# Tuning a nanobody against a bacterial peptidase C-terminal domain protein

The target was a bacterial protein containing a peptidase C-terminal archaeal/bacterial domain, and the sequence used may be just one domain of it. The site was a patch of beta strands and adjoining loops, rich in serines and acidic side chains.

Target sequence: MAISSPDGDVTMGMERVDTGKDLISPSSGYTDWVGTIPVTGAYQLIISTNNPDTYYFLMLEIPANIFFETGATSETISGYVEVFQDFHPDVITRVRYMAYAREDQTMEISLGSPNLDSLAIGVIGQSDGKEYINYEVKSNHFEMDLPSTQGYFIDIYSVGGVSTDFSLQVEIE

Starting nanobody: EVQLVESGGGLVQAGESLRLSCAASGSKTNFLEVGWYRQPPGKQREGVAAIVADTVTTYAESVKGRFAISKANAKNTVYLQMNSLRPEDTAVYYCKVQRLSREYWGQGTQVTVSS

In silico complex, binder last:
Amino acid sequence: MAISSPDGDVTMGMERVDTGKDLISPSSGYTDWVGTIPVTGAYQLIISTNNPDTYYFLMLEIPANIFFETGATSETISGYVEVFQDFHPDVITRVRYMAYAREDQTMEISLGSPNLDSLAIGVIGQSDGKEYINYEVKSNHFEMDLPSTQGYFIDIYSVGGVSTDFSLQVEIE
Amino acid sequence: EVQLVESGGGLVQAGESLRLSCAASGSKTNFLEVGWYRQPPGKQREGVAAIVADTVTTYAESVKGRFAISKANAKNTVYLQMNSLRPEDTAVYYCKVQRLSREYWGQGTQVTVSS
Repeated sequence: MAISSPDGDVTMGMERVDTGKDLISPSSGYTDWVGTIPVTGAYQLIISTNNPDTYYFLMLEIPANIFFETGATSETISGYVEVFQDFHPDVITRVRYMAYAREDQTMEISLGSPNLDSLAIGVIGQSDGKEYINYEVKSNHFEMDLPSTQGYFIDIYSVGGVSTDFSLQVEIE
Repeated sequence: EVQLVESGGGLVQAGESLRLSCAASGSKTNFLEVGWYRQPPGKQREGVAAIVADTVTTYAESVKGRFAISKANAKNTVYLQMNSLRPEDTAVYYCKVQRLSREYWGQGTQVTVSS
């Protein structure tokens, strides 16, 4: 989750609606946060500034889990990546998925899109934080024998400055 | 392993319609992309229509408004409805599917449009 503004003076907080307990303190001055929601429930976002005539852009992302049925080794998912370059031309937007996989399995990923050459794959180990491939490679496919049992973030970046539909196909064997 | 069988080709008069079918079989038939290509006599194979990103259809400019691609996932079948056929549409029509990084092609079905 991230917020931006012309002067960088808009910050965010998050609290649980039913208790009022802060997950992110509104007074902490945060402009970004990555974390896990600890308890299922309603949460509200608090946008704060000392600049009464400013505006902001908020990005909120919840990774989608990829689940395979028993006996299935692949899944195909429809997605859409949207570009918000009007406020932050240097921001590369993404859609994030997560798949759990075991050491010594082979992960294979491919993309389909009417704008395929504007998309790139990233893969990051959730537990080890290691980038197995990043968006600068500009690849629309990925294949690797996995070194660890962990969750893997699978990121679909728009590197060509276009918003587009895509299909993501993942096989883990 | 994916196997594709096209059907529905034939000889028709200009202005008539045909519906091509492509039946997919094999152990893994969830496809990233499906499409139709054609090879006119003496020319290179060219794209005709595709379904990408699950539901986004694309068409060659020369067939827009006349051709419609669709699929029936329960039957693992891709269709090409060809209306208002012209002699220029005469070609061998090929079904293509993509799974992961691999492409699979059918053997083709002949479409001949007489004036």

The binder had 115 residues, numbered here sequentially rather than by an antibody scheme, and met the target through three loops, CDR1 to CDR3. Each trial made one or more swaps in the running best, the best design up to that point. All structures and binding outcomes were computed, and none was measured.

## Trial 1: S101R

The binder's Ser101, in CDR3, made a backbone hydrogen bond to target Ser110. Relative to the running best, S101R gave a poorer predicted binder. The variant could not be placed reliably on the target, so whether arginine's bulk or its charge was responsible remained open.

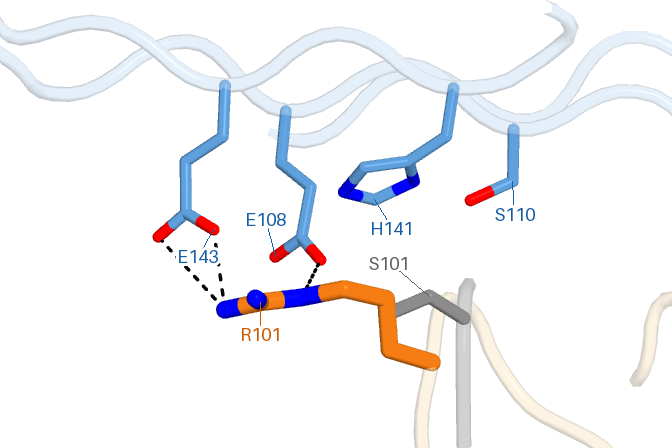
S101R, with the old side chain in gray, the new one in orange, and target Glu108, Ser110, His141 and Glu143 in blue. These views use one predicted model apiece and draw its polar contacts as dashes; a bond that most other predictions lack is treated as absent in the text.

## Trial 2: L32E

Leu32, in the binder's CDR1, nestled against target Ser110, Leu111, Gly112, Ser167 and Gln169. With L32E, the nanobody was predicted to be a looser partner. No dependable complex emerged, plausibly because burying a carboxylate where leucine fitted means stripping away its water.

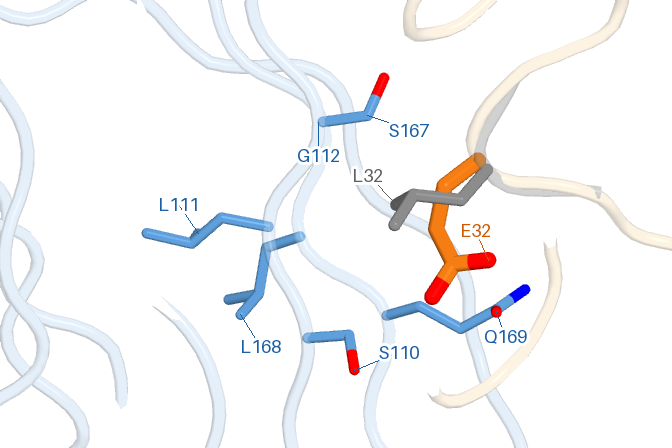
L32E, laid onto the earlier pose beside target Ser110, Leu111 and Gln169.

## Trial 3: V52I, Q98R and S101E

The binder's Val52, in CDR2, rested on target Ser113 and Pro114. In CDR3, Gln98 had no steady partner, while Ser101 had its backbone bond to target Ser110. The computed verdict was a probable improvement, and this design became the running best.

Ile52 extended its packing to target Gly112, Arg98 hydrogen-bonded to the backbone of target Leu111, and Glu101 hydrogen-bonded to target Ser110 while leaning on His141. Longer side chains apparently reached more of the surface, though no single swap could take the credit.

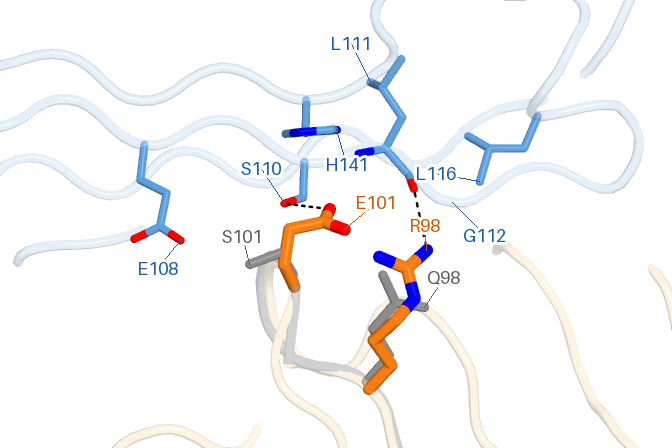
S101E and Q98R, with target Ser110, Leu111 and His141.

## Trial 4: L32R

Arginine replaced the binder's Leu32, which lay across the target strands carrying Leu111 and Ser167. The swap made a far poorer predicted binder than the running best, with no trustworthy placement. Both charges had now fared badly here, suggesting that the patch preferred a compact nonpolar group.

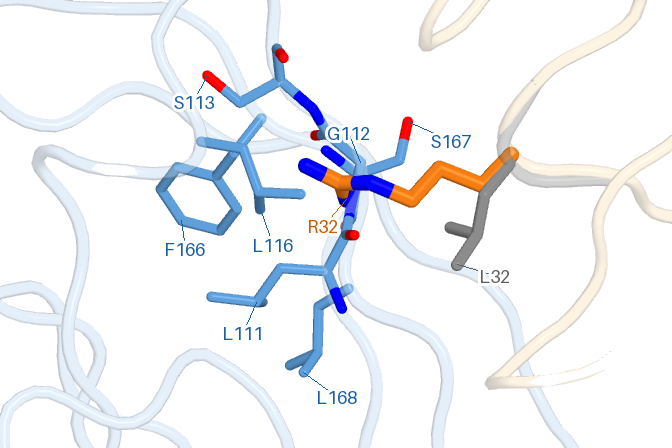
L32R, overlaid on the earlier pose near target Leu111, Gly112 and Ser167.

## Trial 5: N30L, L32N and T55N

In CDR1, Asn30 made a backbone hydrogen bond to target Gln169, and Leu32 covered the patch around target Leu111. CDR2's Thr55 had no lasting contact. With all three swapped, the nanobody was expected to be a much looser partner. Its position was uncertain, and the polar replacement for Leu32 was a reasonable suspect.

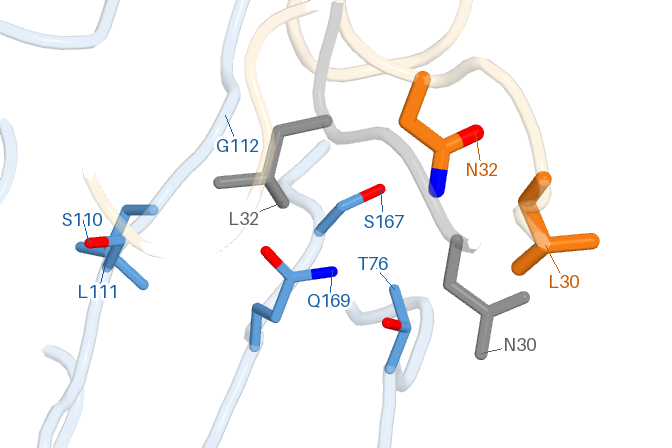
L32N and N30L, set on the earlier pose with target Thr76, Leu111 and Gln169.

## Trial 6: L32I, R98P and L100Y

Besides Leu32, this trial changed the binder's Arg98, bonded to target Leu111, and Leu100, which lay against target Glu108, Ser110, Gln169 and Glu171. The prediction was a large impairment, and no clear arrangement emerged. Proline cannot supply arginine's hydrogen bond and may have bent CDR3, while both leucine replacements altered the shape of the packing surface.

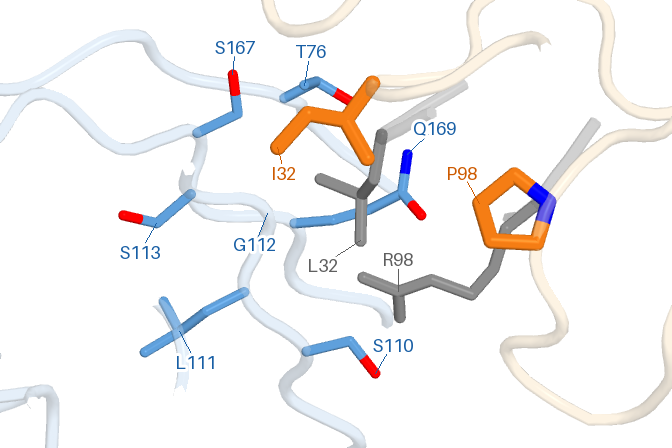
L32I and R98P, laid onto the earlier pose near target Ser110, Leu111 and Gly112.

## Trial 7: I52T, R99K and L100M

The binder's Ile52 lay along target Gly112 to Pro114. Arg99 hydrogen-bonded to target Ser74 and formed a salt bridge with Glu171, which the binder's Leu100 also touched. Relative to the running best, these swaps gave a far poorer predicted binder, with unresolved contacts. Lysine kept the charge and methionine stayed nonpolar, so exact shape may have mattered, or the smaller threonine may have given up packing.

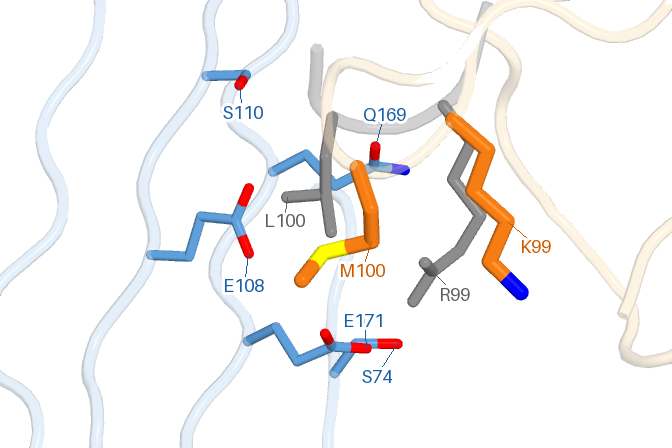
L100M and R99K, overlaid on the earlier pose with target Ser74, Gln169 and Glu171.

## Trial 8: N30L, V56Q and R102H

Each binder loop took one swap. Asn30 had bonded to target Gln169, Val56 had rested on target Pro114, and Arg102 had formed a salt bridge with target Glu108. The variant was modelled as a far looser partner. It found no convincing orientation, so contacts could not show which swap was to blame.

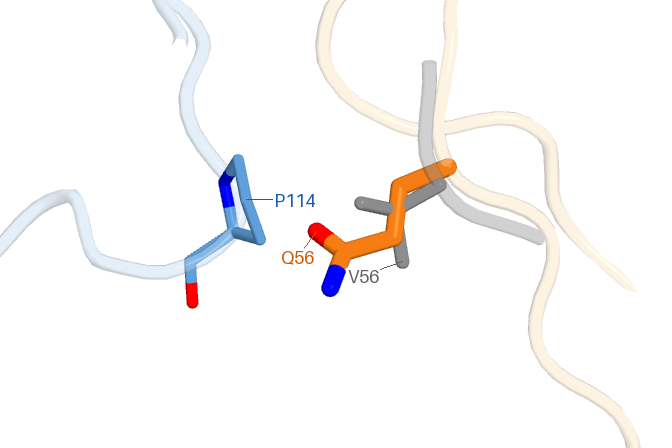
V56Q, set on the earlier pose beside target Pro114.

## Trial 9: I52T, R98D and L100H

The binder's Ile52 packed around target Ser113, Arg98 bonded to target Leu111, and Leu100 lay between target Glu108 and Glu171. The computed outcome was a severe impairment, without a reliable structure. Two nonpolar contacts had turned polar, and aspartate was probably too short and of the opposite charge to stand in for arginine.

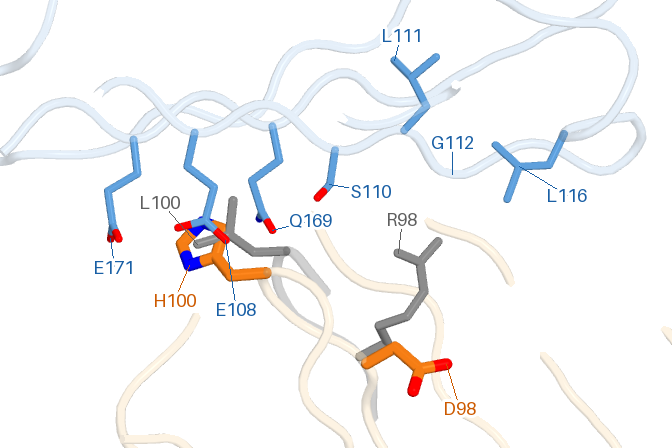
L100H and R98D, laid onto the earlier pose with target Glu108, Leu111 and Glu171.

## Trial 10: R98Q, R99H and E101S

Two swaps restored starting residues in place of Arg98 and Glu101, which had engaged target Leu111, Ser110 and His141. The third removed Arg99, the partner of target Ser74 and Glu171. Together they made a much poorer predicted binder than the running best. The new contacts were uncertain, but a short, mostly neutral histidine seemed unlikely to preserve the salt bridge.

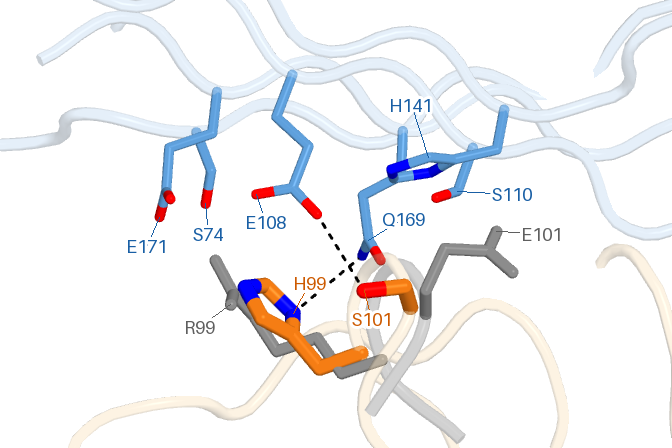
E101S and R99H, with target Ser74, Ser110, His141 and Glu171.

## Trial 11: F31Y, L32I and R99L

The binder's Phe31 only grazed target Gln169, whereas Leu32 packed across the strands and Arg99 paired with target Glu171. After these swaps, the nanobody was predicted to be a far looser partner and could not be placed with confidence. Losing the charge pair, shifting the branch point at position 32, or both could explain this.

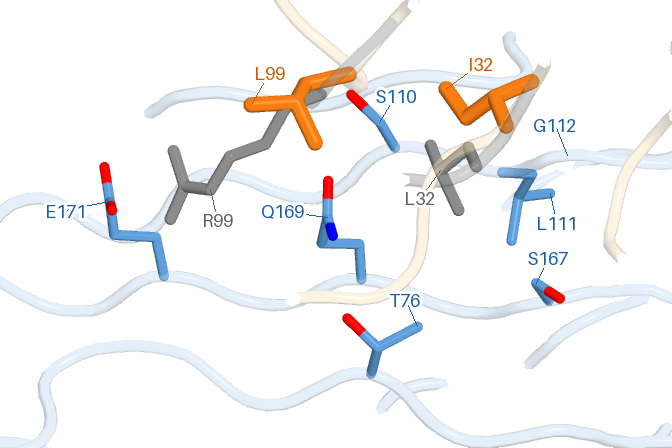
L32I and R99L, overlaid on the earlier pose near target Leu111, Gln169 and Glu171.

## Trial 12: L32S

Serine replaced the binder's Leu32 in its seat between target Ser110 and Ser167. The forecast was a large impairment, with no settled binding geometry. Serine is uncharged, so charge alone could not explain this position's sensitivity. Lost nonpolar packing was the likelier common cause.

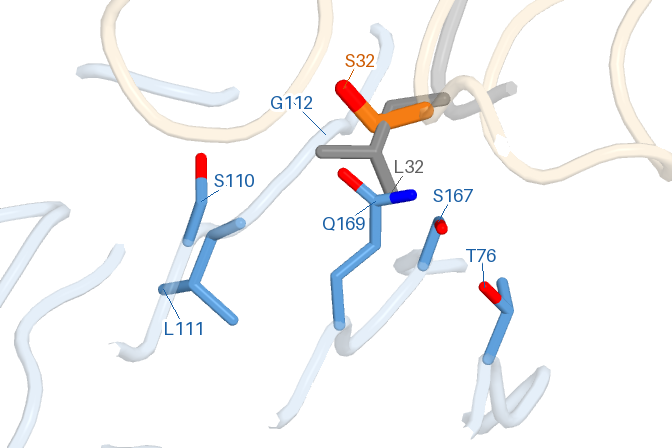
L32S, with target Ser110, Leu111, Ser167 and Gln169.

## Trial 13: L32F

Phenylalanine put an aromatic ring where the binder's Leu32 met target Leu111, Gly112 and their neighbors. Relative to the running best, L32F gave a far poorer predicted binder whose placement was unreliable. Being nonpolar was apparently not enough, and the seat seemed to need leucine's size and shape too.

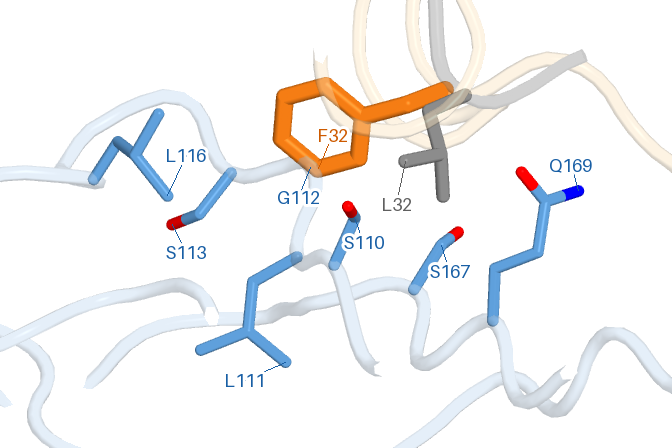
L32F, set on the earlier pose beside target Leu111, Gly112 and Ser167.

## Trial 14: V56I

The binder's Val56, in CDR2, touched only target Pro114. With V56I, the nanobody was predicted to be a tighter partner, and it became the running best.

Ile56 kept that contact and added target Asp165 and Phe166, although the binder's Ile52 let go of Pro114. One extra carbon probably allowed the side chain to span the gap from loop to strand while keeping valine's branched, nonpolar character.

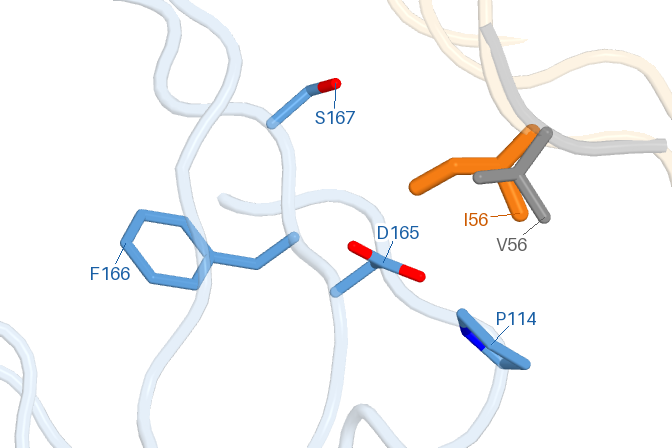
V56I, with the old binder laid onto the new pose near target Pro114, Asp165 and Phe166.

## Trial 15: T57I

Next door in CDR2, Thr57 made no steady contact with the target. T57I was computed to be a probable wash, and the running best stayed unchanged. Isoleucine found no partner either, suggesting that added nonpolar surface did little with nothing in reach.

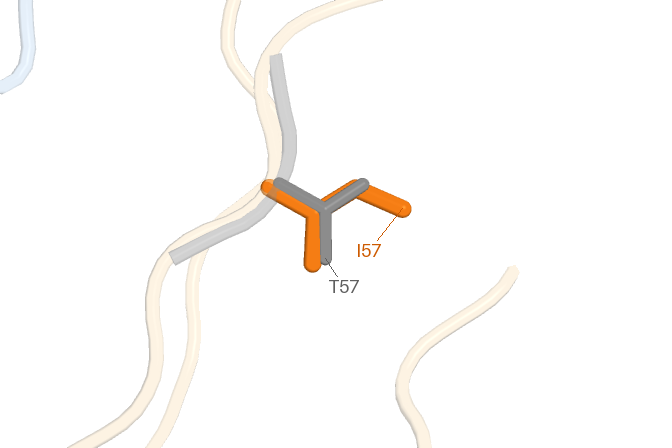
T57I, with no target residue close enough to be drawn.

## Trial 16: R98Q, E101S and R102D

In CDR3, Arg98 bonded to target Leu111, Glu101 engaged target Ser110 and His141, and Arg102 paired with target Glu108. Swapping all three made a poorer predicted binder than the running best.

Gln98 and Asp102 had no steady contacts. Ser101 kept a backbone bond to target Ser110 and gained a hydrogen bond to Glu108, but no longer touched His141. The new bond apparently did not repay the losses. Trial 10 shared two of these swaps and fell further, hinting that R99H had been costly there, although the designs also differed elsewhere.

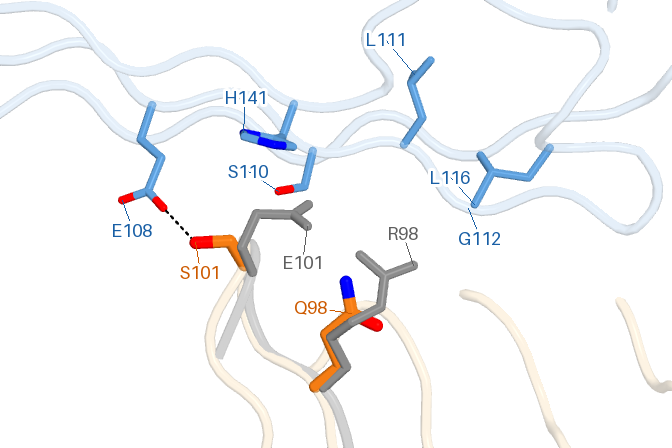
E101S and R98Q, with target Glu108, Ser110, Leu111 and His141.

## Trial 17: A53G, T57I and R102D

In CDR2, Ala53 brushed target Thr76 and Ser167, and Thr57 had no partner. CDR3's Arg102 held its salt bridge to target Glu108. The swaps produced a tighter predicted partner, and all three were carried forward.

Gly53 only skimmed target Ser167, Ile57 and Asp102 made no steady contacts, and the binder's Glu101 lost its backbone bond to target Ser110. These contacts did not explain the gain. Since T57I alone had been neutral, A53G or R102D may have helped, perhaps through loop shape, but neither was tested alone.

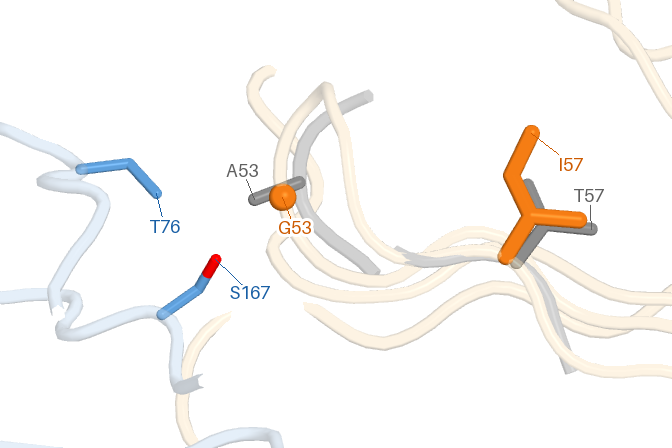
A53G and T57I, with target Thr76 and Ser167.

## Trial 18: R99P, L100D and E101D

These consecutive CDR3 residues spanned the site, with Arg99 at target Ser74 and Glu171, Leu100 at target Glu108, Ser110, Gln169 and Glu171, and Glu101 at target Ser110 and His141. The predicted result was a large impairment, with no credible complex. Proline removed a positive charge and may have distorted the loop, while Asp100 probably faced repulsion from the target's glutamates.

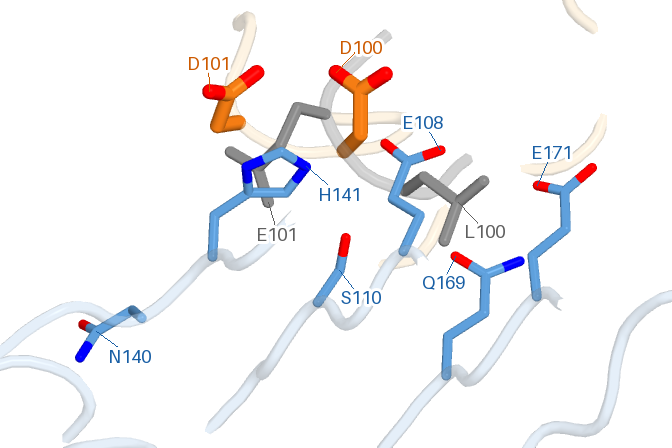
L100D and E101D, with target Glu108, Ser110, His141 and Glu171.

## The resulting design

The overall best came from trial 17 and carried V52I, A53G, V56I, T57I, Q98R, S101E and R102D. It was predicted to bind far better than the starting nanobody, with a confidently modelled interface.

Final sequence: EVQLVESGGGLVQAGESLRLSCAASGSKTNFLEVGWYRQPPGKQREGVAAIIGDTIITYAESVKGRFAISKANAKNTVYLQMNSLRPEDTAVYYCKVRRLEDEYWGQGTQVTVSS

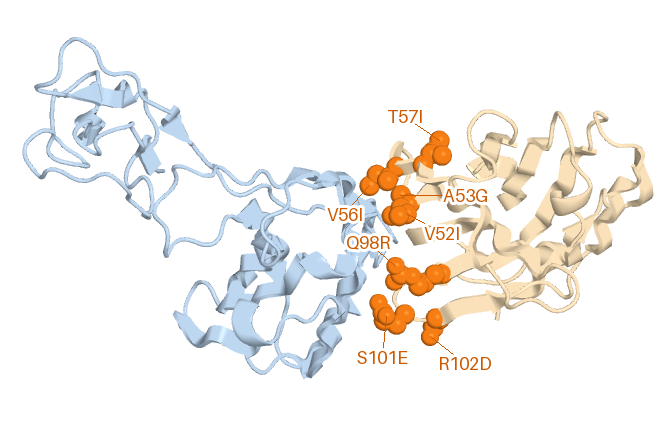
The whole final complex, with the target in pale blue, the binder in pale orange and the side chains that differ from the start as orange spheres.

## What this target wants from a binder

In CDR1, the predictions favored leucine at position 32, against target Ser110, Leu111, Ser167 and Gln169. Acidic, basic, small polar and aromatic replacements each lost ground on their own. Nearby, Lys28 paired with target Glu173, and Asn30 hydrogen-bonded to target Ser74 and Gln169.

In CDR2, they favored branched nonpolar side chains along target Gly112 to Pro114. Ile56, which also reached target Asp165 and Phe166, had the clearest support, while Ile52 arrived as part of a group.

In CDR3, the favored combination was Arg98 reaching the backbone of target Leu111, Arg99 pairing with target Glu171, Leu100 lying across the strands, and Glu101 meeting target Ser110 and His141. That evidence came mostly from combined swaps. The salt bridge from binder position 102 was dispensable, and position 57 accepted either threonine or isoleucine.

The predictions argued against replacing Leu32, and against combinations that removed Arg99 or Leu100 or put proline or aspartate into positions 98 to 100. They favored keeping that core intact and extending the packing at its edge.